# Reading the interface of a minibinder against a Prochlorococcus DUF3307 protein

The target was a DUF3307 domain-containing protein from Prochlorococcus, or possibly one domain of it.

Target sequence: MYFLEKLVPLVLGHFVADFAIQTDTVAINKCPNNNSKININWSWWMTGHVSLHGLIVFFVTGNSYLAFAEAIIHFYIDYLKCMGKFNLLIDQTLHIICKMIWVLFIIST

The site was mostly helical, spanning target residues 20–26 and 44–68, and also took in a loop at 36–40. The starting binder was a 67-residue minibinder with two helices.

Starting sequence: DRREELFVIFLEAGFEMDEETDKIAKEVEEDADKNGEPSEELQEKLEKKVQQMTFFYLFTLIIPAFN

Structure prediction before any mutation:
């Protein structure tokens, strides 16, 4: 049960950040290829978004290295989705796999 | 415990910051629709808010790294 005790909060936190906290404004403007009339560089929006995901990993795991790793990996997955390489299902599946990897890391160390 | 309490506080603050930013962004979009481009005042207001939001999340992530 220890695996689920860590995985469940990570998955729930991920969905809260991606669907509850992330507004449509953030989702559109964080993509480098957006057509938004809001003239604020995508990197500001993206950095904030992925930092939130890293923070969630930190609060669940207590591991700062996993938190920064999450921020970096989340950026690349979201970037590829922005570029049309992933649909929503693939995007979310990769994020959940990432959470499973974090939990396996904590268990083994 | 205290870490869980801090986590809830950070999430609540994050919800409030993202909602406030979204309200300002909607004003910018509406102004742009009416005038062809947003007013400089609204654009600057939104930019500061977005930077504040991003710095809030970024610093909250970085600060624990030194503990």
């Amino acid at each position: 049960m220890y695996f689920l005790e860590k995985l469940v909060p990570l998955v729930l936190g991920h969905f809260v950040a991606d669907f509850a906290i992330q507004t449509d404004t953030v989702a559109i403007n964080k993509c480098p290829n957006n057509n938004s009339k809001i003239n604020i560089n995508w990197s500001w929006w993206m950095t904030g978004h992925v930092s939130l995901h890293g923070l969630i990993v930190f609060f669940v795991t207590g591991n700062s290295y996993l938190a920064f790793a999450e921020a970096i990996i989340h950026f690349y997955i979201d970037y590829l989705k922005c570029m049309g390489k992933f649909n929503l299902l693939i995007d979310q599946t990769l994020h959940i796999i990432c959470k499973m990897i974090w939990v396996l890391f904590i268990i083994s160390t | 415990d205290r870490r869980e309490e801090l986590f809830v506080i950070f999430l609540e603050a994050g919800f409030e910051m993202d909602e406030e930013t979204d309200k300002i962004a909607k004003e910018v979009e509406e102004d742009a629709d009416k005038n062809g481009e947003p007013s400089e005042e609204l654009q600057e207001k939104l930019e500061k808010k977005v930077q504040q939001m991003t710095f809030f999340y970024l610093f909250t992530l970085i600060i624990p790294a030194f503990n």

All structures and binding outcomes here were computed, and none was measured. Each candidate was compared with the parent sequence, meaning the best design up to that point. Residues belong to the binder unless marked as the target's.

## 1. T54Q+I62L

T54Q+I62L gave a large predicted loss and was discarded. In the parent's second helix, T54 hydrogen-bonded to the backbone of target W44 and nestled against target T47 and G48, while I62 touched target F68. The candidate could not be placed reliably on the target, so its contacts were unknown. Glutamine may have been too long and polar for the space beside the target helix, but I62L could also have been responsible.

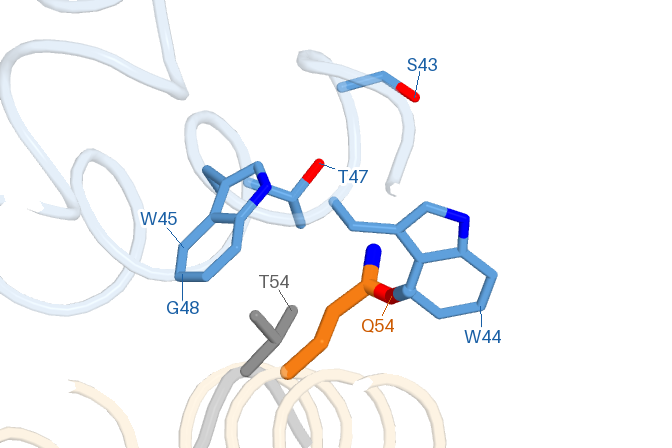
T54Q is shown near target W44, T47 and G48, with the old side chain gray, the new one orange and target residues blue. The close-ups each come from a single predicted structure, whose polar contacts are dashed; only those that persist from model to model count as bonds in the text.

## 2. G14S+A25G+E47Q+P64Y

This candidate was predicted to bind more tightly and became the parent sequence. In the first helix, S14 reached target I21 where glycine had made no lasting contact, while G25 only grazed the target. Q47 lay against target I40 as glutamate had. Near the end of the second helix, Y64 extended proline's contact with target F58 to include target F59.

An aromatic ring suits such a phenylalanine patch, and replacing glycine or proline can steady a helix. Neither explanation was tested alone.

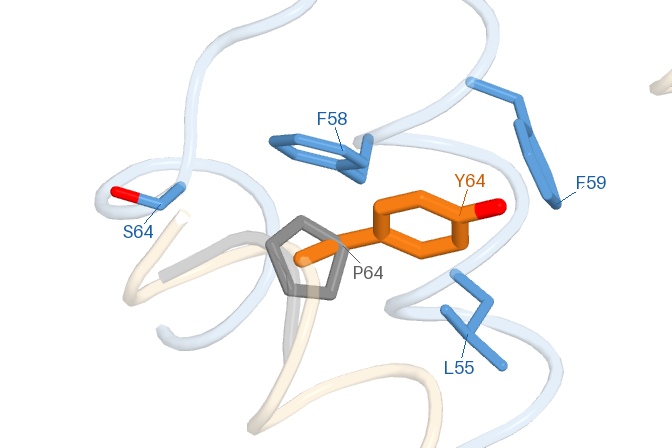
P64Y is shown with target L55, F58, F59 and S64.

## 3. R3M+L61F

R3M+L61F left predicted binding about the same, and the parent was kept. At the start of the first helix, M3 traded arginine's hydrogen bond to the backbone of target F59 for nonpolar contact with that residue. In the second helix, F61 retained target L55 and F68, left target S51, and reached target G54 and A67. This largely nonpolar surface seemed to accept a ring without rewarding it.

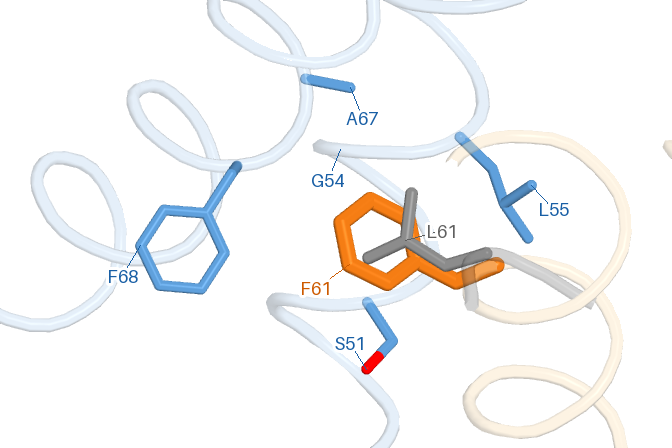
L61F is shown with target S51, G54, L55, A67 and F68.

## 4. D22P+F55I

A predicted loss followed D22P+F55I, which was dropped. D22 had hydrogen-bonded to target T23 and T25, whereas proline only rested against target T23. Proline has no polar side chain and also tends to distort a helix. Meanwhile, I55 barely reached target W44, which the phenylalanine ring had leaned against. Either change could have explained the loss.

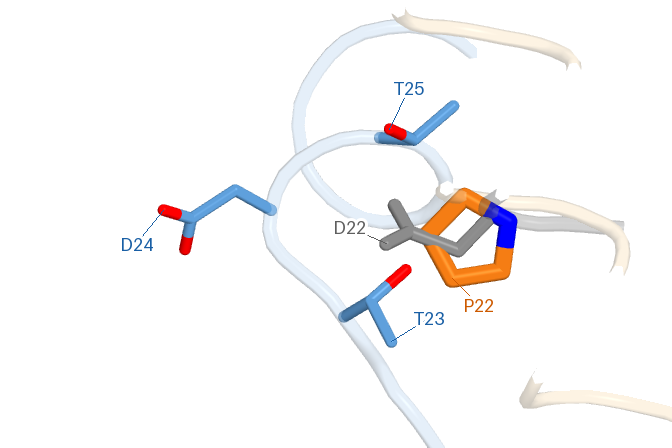
D22P is shown with target T23, D24 and T25.

## 5. F15K+L61F

With F15K+L61F, predicted binding was essentially unchanged, so neither substitution was adopted. Lysine, like phenylalanine, only brushed target A20 and I21, and F61 repeated its earlier contacts. Position 15 apparently sat far enough toward the rim to tolerate a charge.

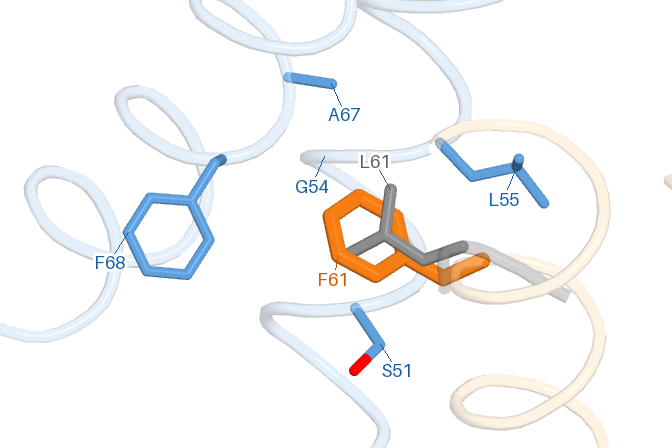
L61F is shown beside target S51, G54, L55, A67 and F68.

## 6. R3V+F7L

R3V+F7L made no clear difference to predicted binding, and the parent stood. V3 lost the hydrogen bond to the backbone of target F59 and scarcely touched that residue. One helical turn along, L7 kept target F59 but no longer reached target I56. Smaller hydrophobic side chains seemed adequate at this end of the helix.

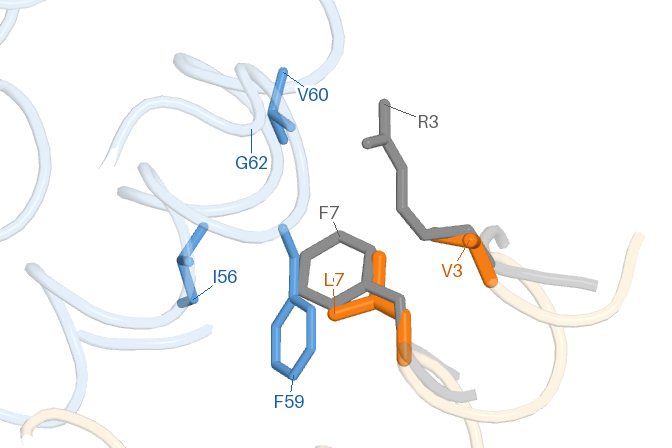
F7L and R3V are shown with target I56, F59, V60 and G62.

## 7. F10M+Q51N+T54L+F55G

The candidate carrying these substitutions was predicted to bind more weakly and was set aside. F10 had spanned target L52, L55 and F59, but methionine held only target L55. N51 and G55 both let go of target W44. L54 still touched target W44 and T47, without threonine's hydrogen bond or its contact with target G48. Thinner coverage of both hydrophobic patches probably mattered, although no single substitution could be blamed.

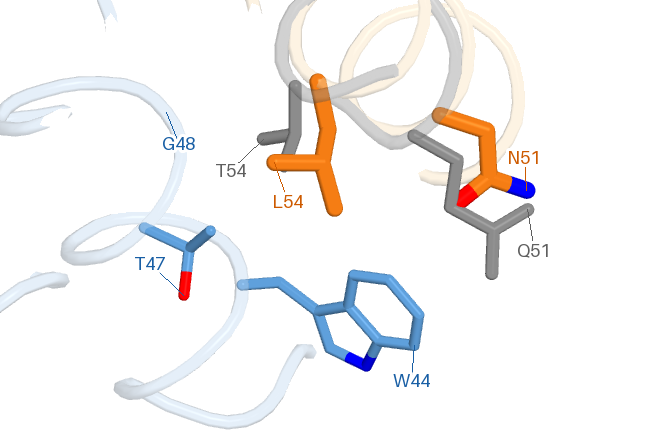
T54L and Q51N are shown with target W44, T47 and G48.

## 8. F15Y+L61F

F15Y+L61F was predicted to bind about as well as the parent and was not carried forward. Y15 remained at the fringe of target A20 and I21, while F61 contacted target L55 and A67. L61F had now appeared with three different partners without a net effect, suggesting that extra bulk there offered little.

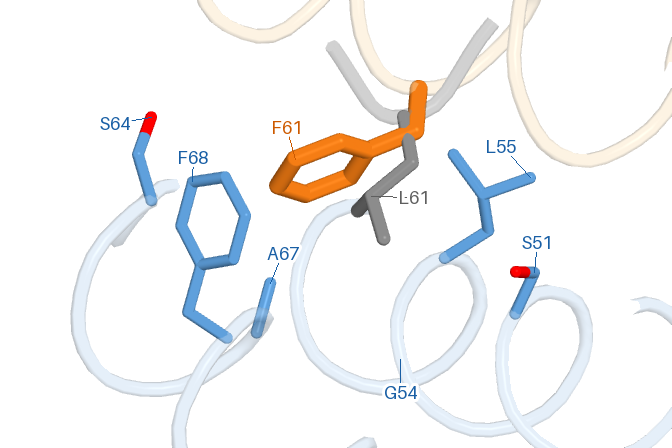
L61F is shown with target S51, G54, L55, S64, A67 and F68.

## 9. F10K+Q47I

F10K+Q47I produced a predicted loss and was rejected. K10 gave up phenylalanine's contacts with target L52, L55 and F59, whereas I47 preserved the contact with target I40. Position 10 was therefore the likelier cause. Lysine's charged tip favors water, and this patch of leucines and phenylalanine offered no polar partner in exchange.

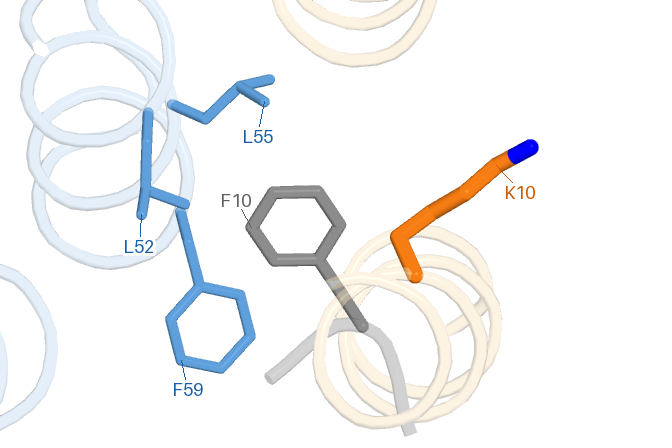
F10K is shown with target L52, L55 and F59.

## 10. Q43N+L61M

The prediction for Q43N+L61M was level with the parent, which stayed in place. Though shorter than glutamine, N43 preserved the hydrogen bond to the backbone of N39 in the target loop. Flexible M61 kept leucine's contacts and added target G54 and A67. Both retained the chemistry of the original residue, and touching more of the target did not by itself bring a predicted gain.

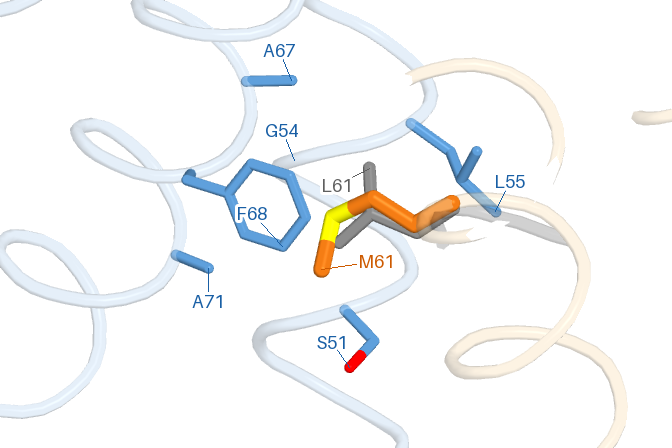
L61M is shown with target S51, G54, L55, A67, F68 and A71.

## 11. F15Y+D31S

F15Y+D31S brought a predicted gain and became the parent sequence. Y15 only skimmed target A20 and I21, and position 31, also in the first helix, stayed clear of the target before and after. D18 even lost its hydrogen bond to the backbone of target T23. The contacts did not explain the gain. The neutral result for F15Y in candidate 8 hinted at a role for D31S, but L61F had been present there too.

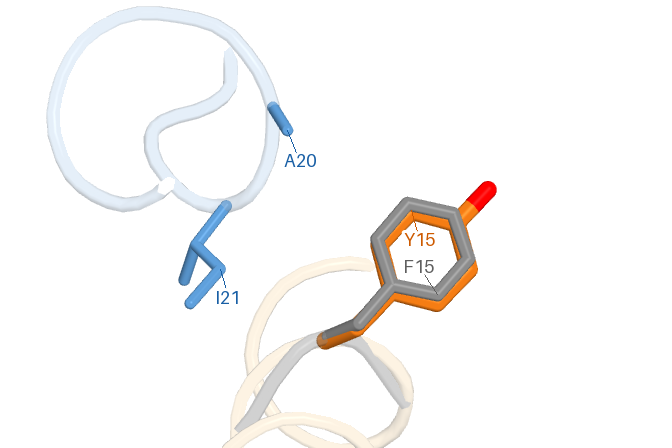
F15Y is shown with target A20 and I21.

## 12. D22N+Y57F

D22N+Y57F was predicted to bind more weakly, so it was not kept. N22 maintained the hydrogen bond to target T25 and formed another to target T23. In the second helix, F57 lay against target G48, S51 and L52 just as tyrosine had. The contacts offered no clear reason for the loss, which might have reflected the missing charge at 22 or the missing hydroxyl at 57.

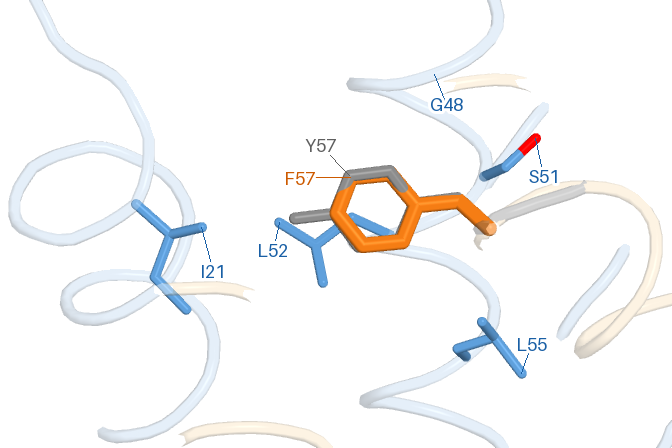
Y57F is shown with target I21, G48, S51, L52 and L55.

## 13. D18N+E19R

A predicted gain made D18N+E19R the next parent sequence. N18 stayed against target I21, and R19 made no persistent contact where glutamate had grazed target T23. Elsewhere, Y15, L46 and Y57 gained contact with target A20, W45 and L55, respectively, while Y64 lost target F59. Removing negative charge near a hydrophobic residue and the acidic target D24 may have helped, though the contacts did not establish this.

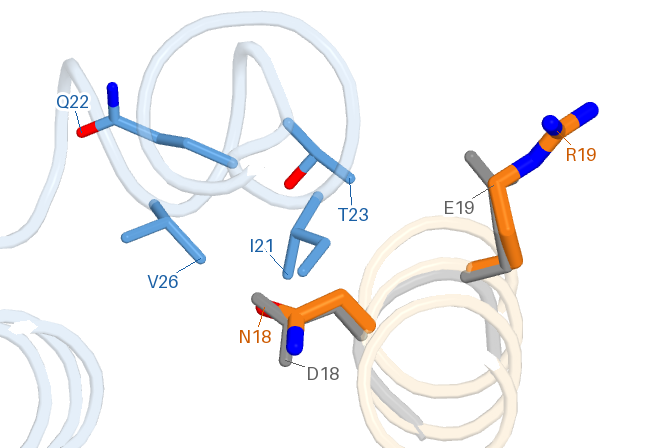
D18N and E19R are shown with target I21, Q22, T23 and V26.

## 14. V28M+Y57V

V28M+Y57V led to a predicted loss and was discarded. In the first helix, M28 touched target I38 as valine had. V57 kept target S51 and L52 but lost target G48 and L55. A glycine leaves a shallow opening on a helix that a flat ring can cover, and valine was probably too short to do so. Size could not be the whole story, since the candidate with phenylalanine there had also fared worse.

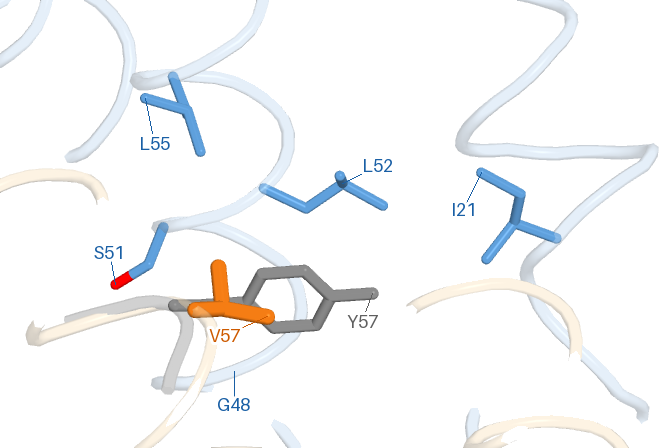
Y57V is shown with target I21, G48, S51, L52 and L55.

## 15. T21I+T54L

Predicted binding held roughly steady with T21I+T54L, and the parent was retained. I21 took over threonine's contact with target W45. L54 touched target W44 and T47 but lost target G48 and the backbone hydrogen bond, and V50, Q51 and F55 slipped away from target W44. The hydrogen bond thus seemed dispensable here, perhaps offset by added hydrophobicity or by new contacts elsewhere, such as E29 bonding to target S36.

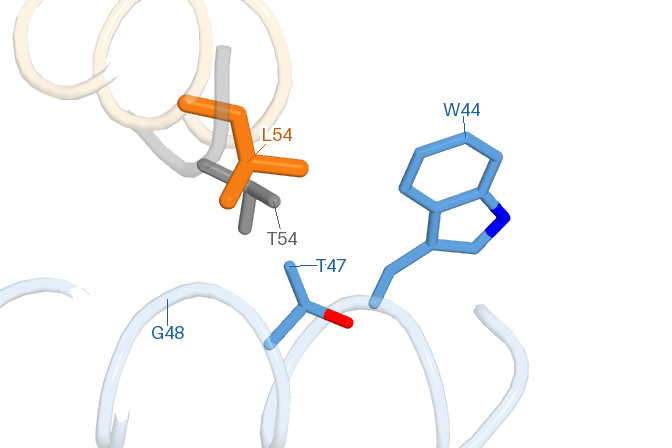
T54L is shown with target W44, T47 and G48.

## 16. R3G+S14D

The R3G+S14D candidate was predicted to bind more weakly and went no further. G3 lost arginine's faint contact with target F59, and F7 lost target V60. D14 still met target I21, but now placed a negative charge against a nonpolar side chain. Shielding that charge from water was a plausible cost, as was loosening the helix with glycine.

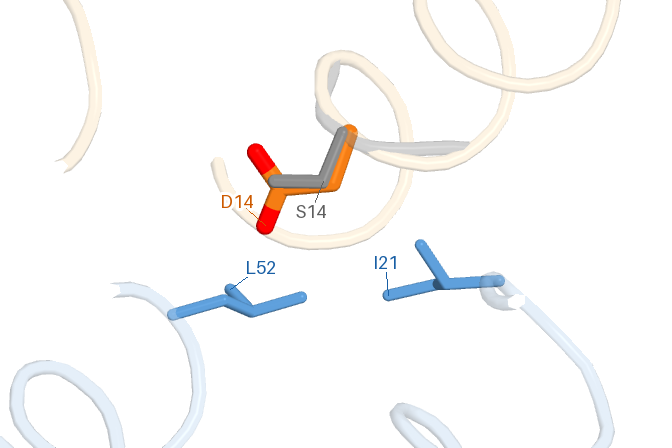
S14D is shown with target I21 and L52.

## 17. G25M+K26R+L61I+I62V

This combination caused a large predicted loss and was rejected. M25 pressed against target T25 and I38, which glycine had only skirted, and R26 lost lysine's light touch on target D24 and T25. Both I61 and V62 lost contact with target F68. Crowding at 25, or weaker coverage of target F68 by side chains that branch close to the backbone, could have contributed. Both large losses involved I62, although it was never changed alone.

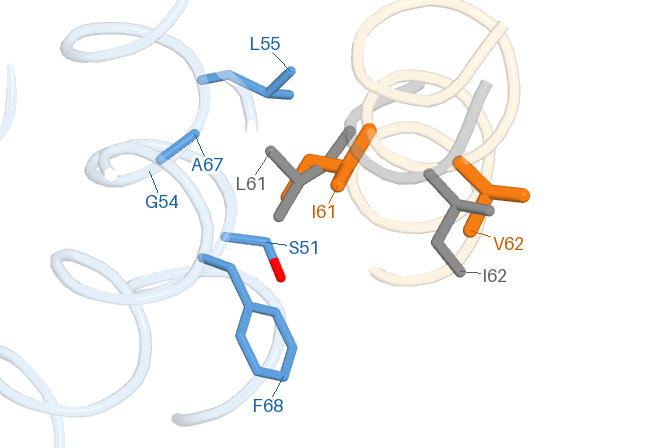
L61I and I62V are shown with target S51, G54, L55, A67 and F68.

## 18. R3M+F10L

R3M+F10L was predicted to bind more tightly and replaced the parent. M3 settled against target F59, which arginine had only brushed in this parent. L10 preserved the contacts with target L52, L55 and F59, unlike methionine or lysine earlier. L6 and Y64 also gained target F59, and S14 reached target L52. The smaller leucine may have let the helix sit closer, but R3M's neutral showing with a different parent and partner was not enough to assign the credit.

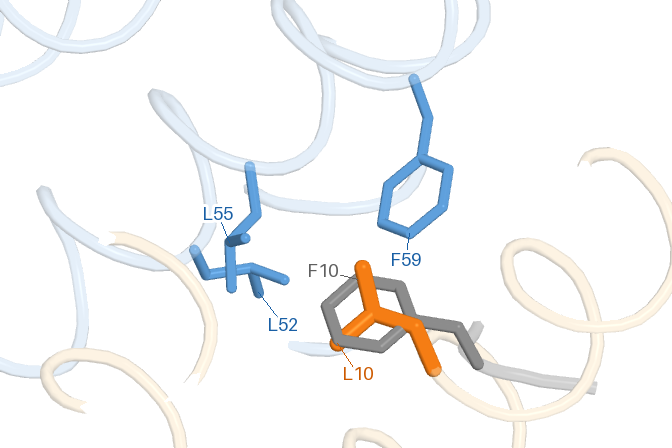
F10L is shown with target L52, L55 and F59.

## The resulting design

Candidate 18 was the best overall, with a confidently modelled interface and a large predicted gain over the start. It carried R3M+F10L+G14S+F15Y+D18N+E19R+A25G+D31S+E47Q+P64Y.

Final sequence: DRMEELFVILLEASYEMNRETDKIGKEVEESADKNGEPSEELQEKLQKKVQQMTFFYLFTLIIYAFN

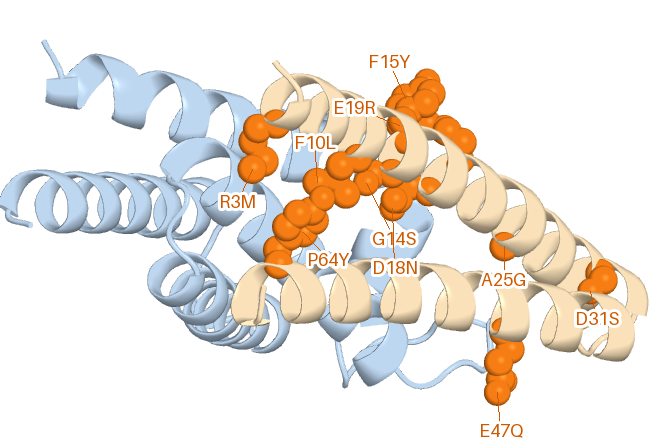
The whole final complex is shown with the target pale blue, the binder pale orange and side chains that differ from the start as orange spheres.

## What the predictions favored

The predictions favored broad hydrophobic coverage of the target's L52, L55, I56, F58 and F59. The final binder supplied it with M3, L6, F7, L10 and the ring of Y64, with leucine at 10 belonging to the best combination. Tyrosine was preferred at 57, over target G48 and S51. Position 61, beside target L55 and F68, accepted leucine, methionine or phenylalanine. Around target W44, the best design kept V50, Q51, F55 and T54, although leucine was tolerated at 54.

Small or neutral polar residues at 14 and 18 were favored beside target I21. Polar anchors lay nearby and along the loop: in the final model, R19 hydrogen-bonded to the backbone of target A20 and I21, D22 to target T25, and Q43 to the backbone of target N39, while D33 formed a salt bridge with target K37.

Because substitutions always came in groups, the warnings remained inferences. The predictions argued against charge at 10 or 14, proline at 22, glutamine at 54, bulk at 25, shrinking F55, replacing Y57, and disturbing I62.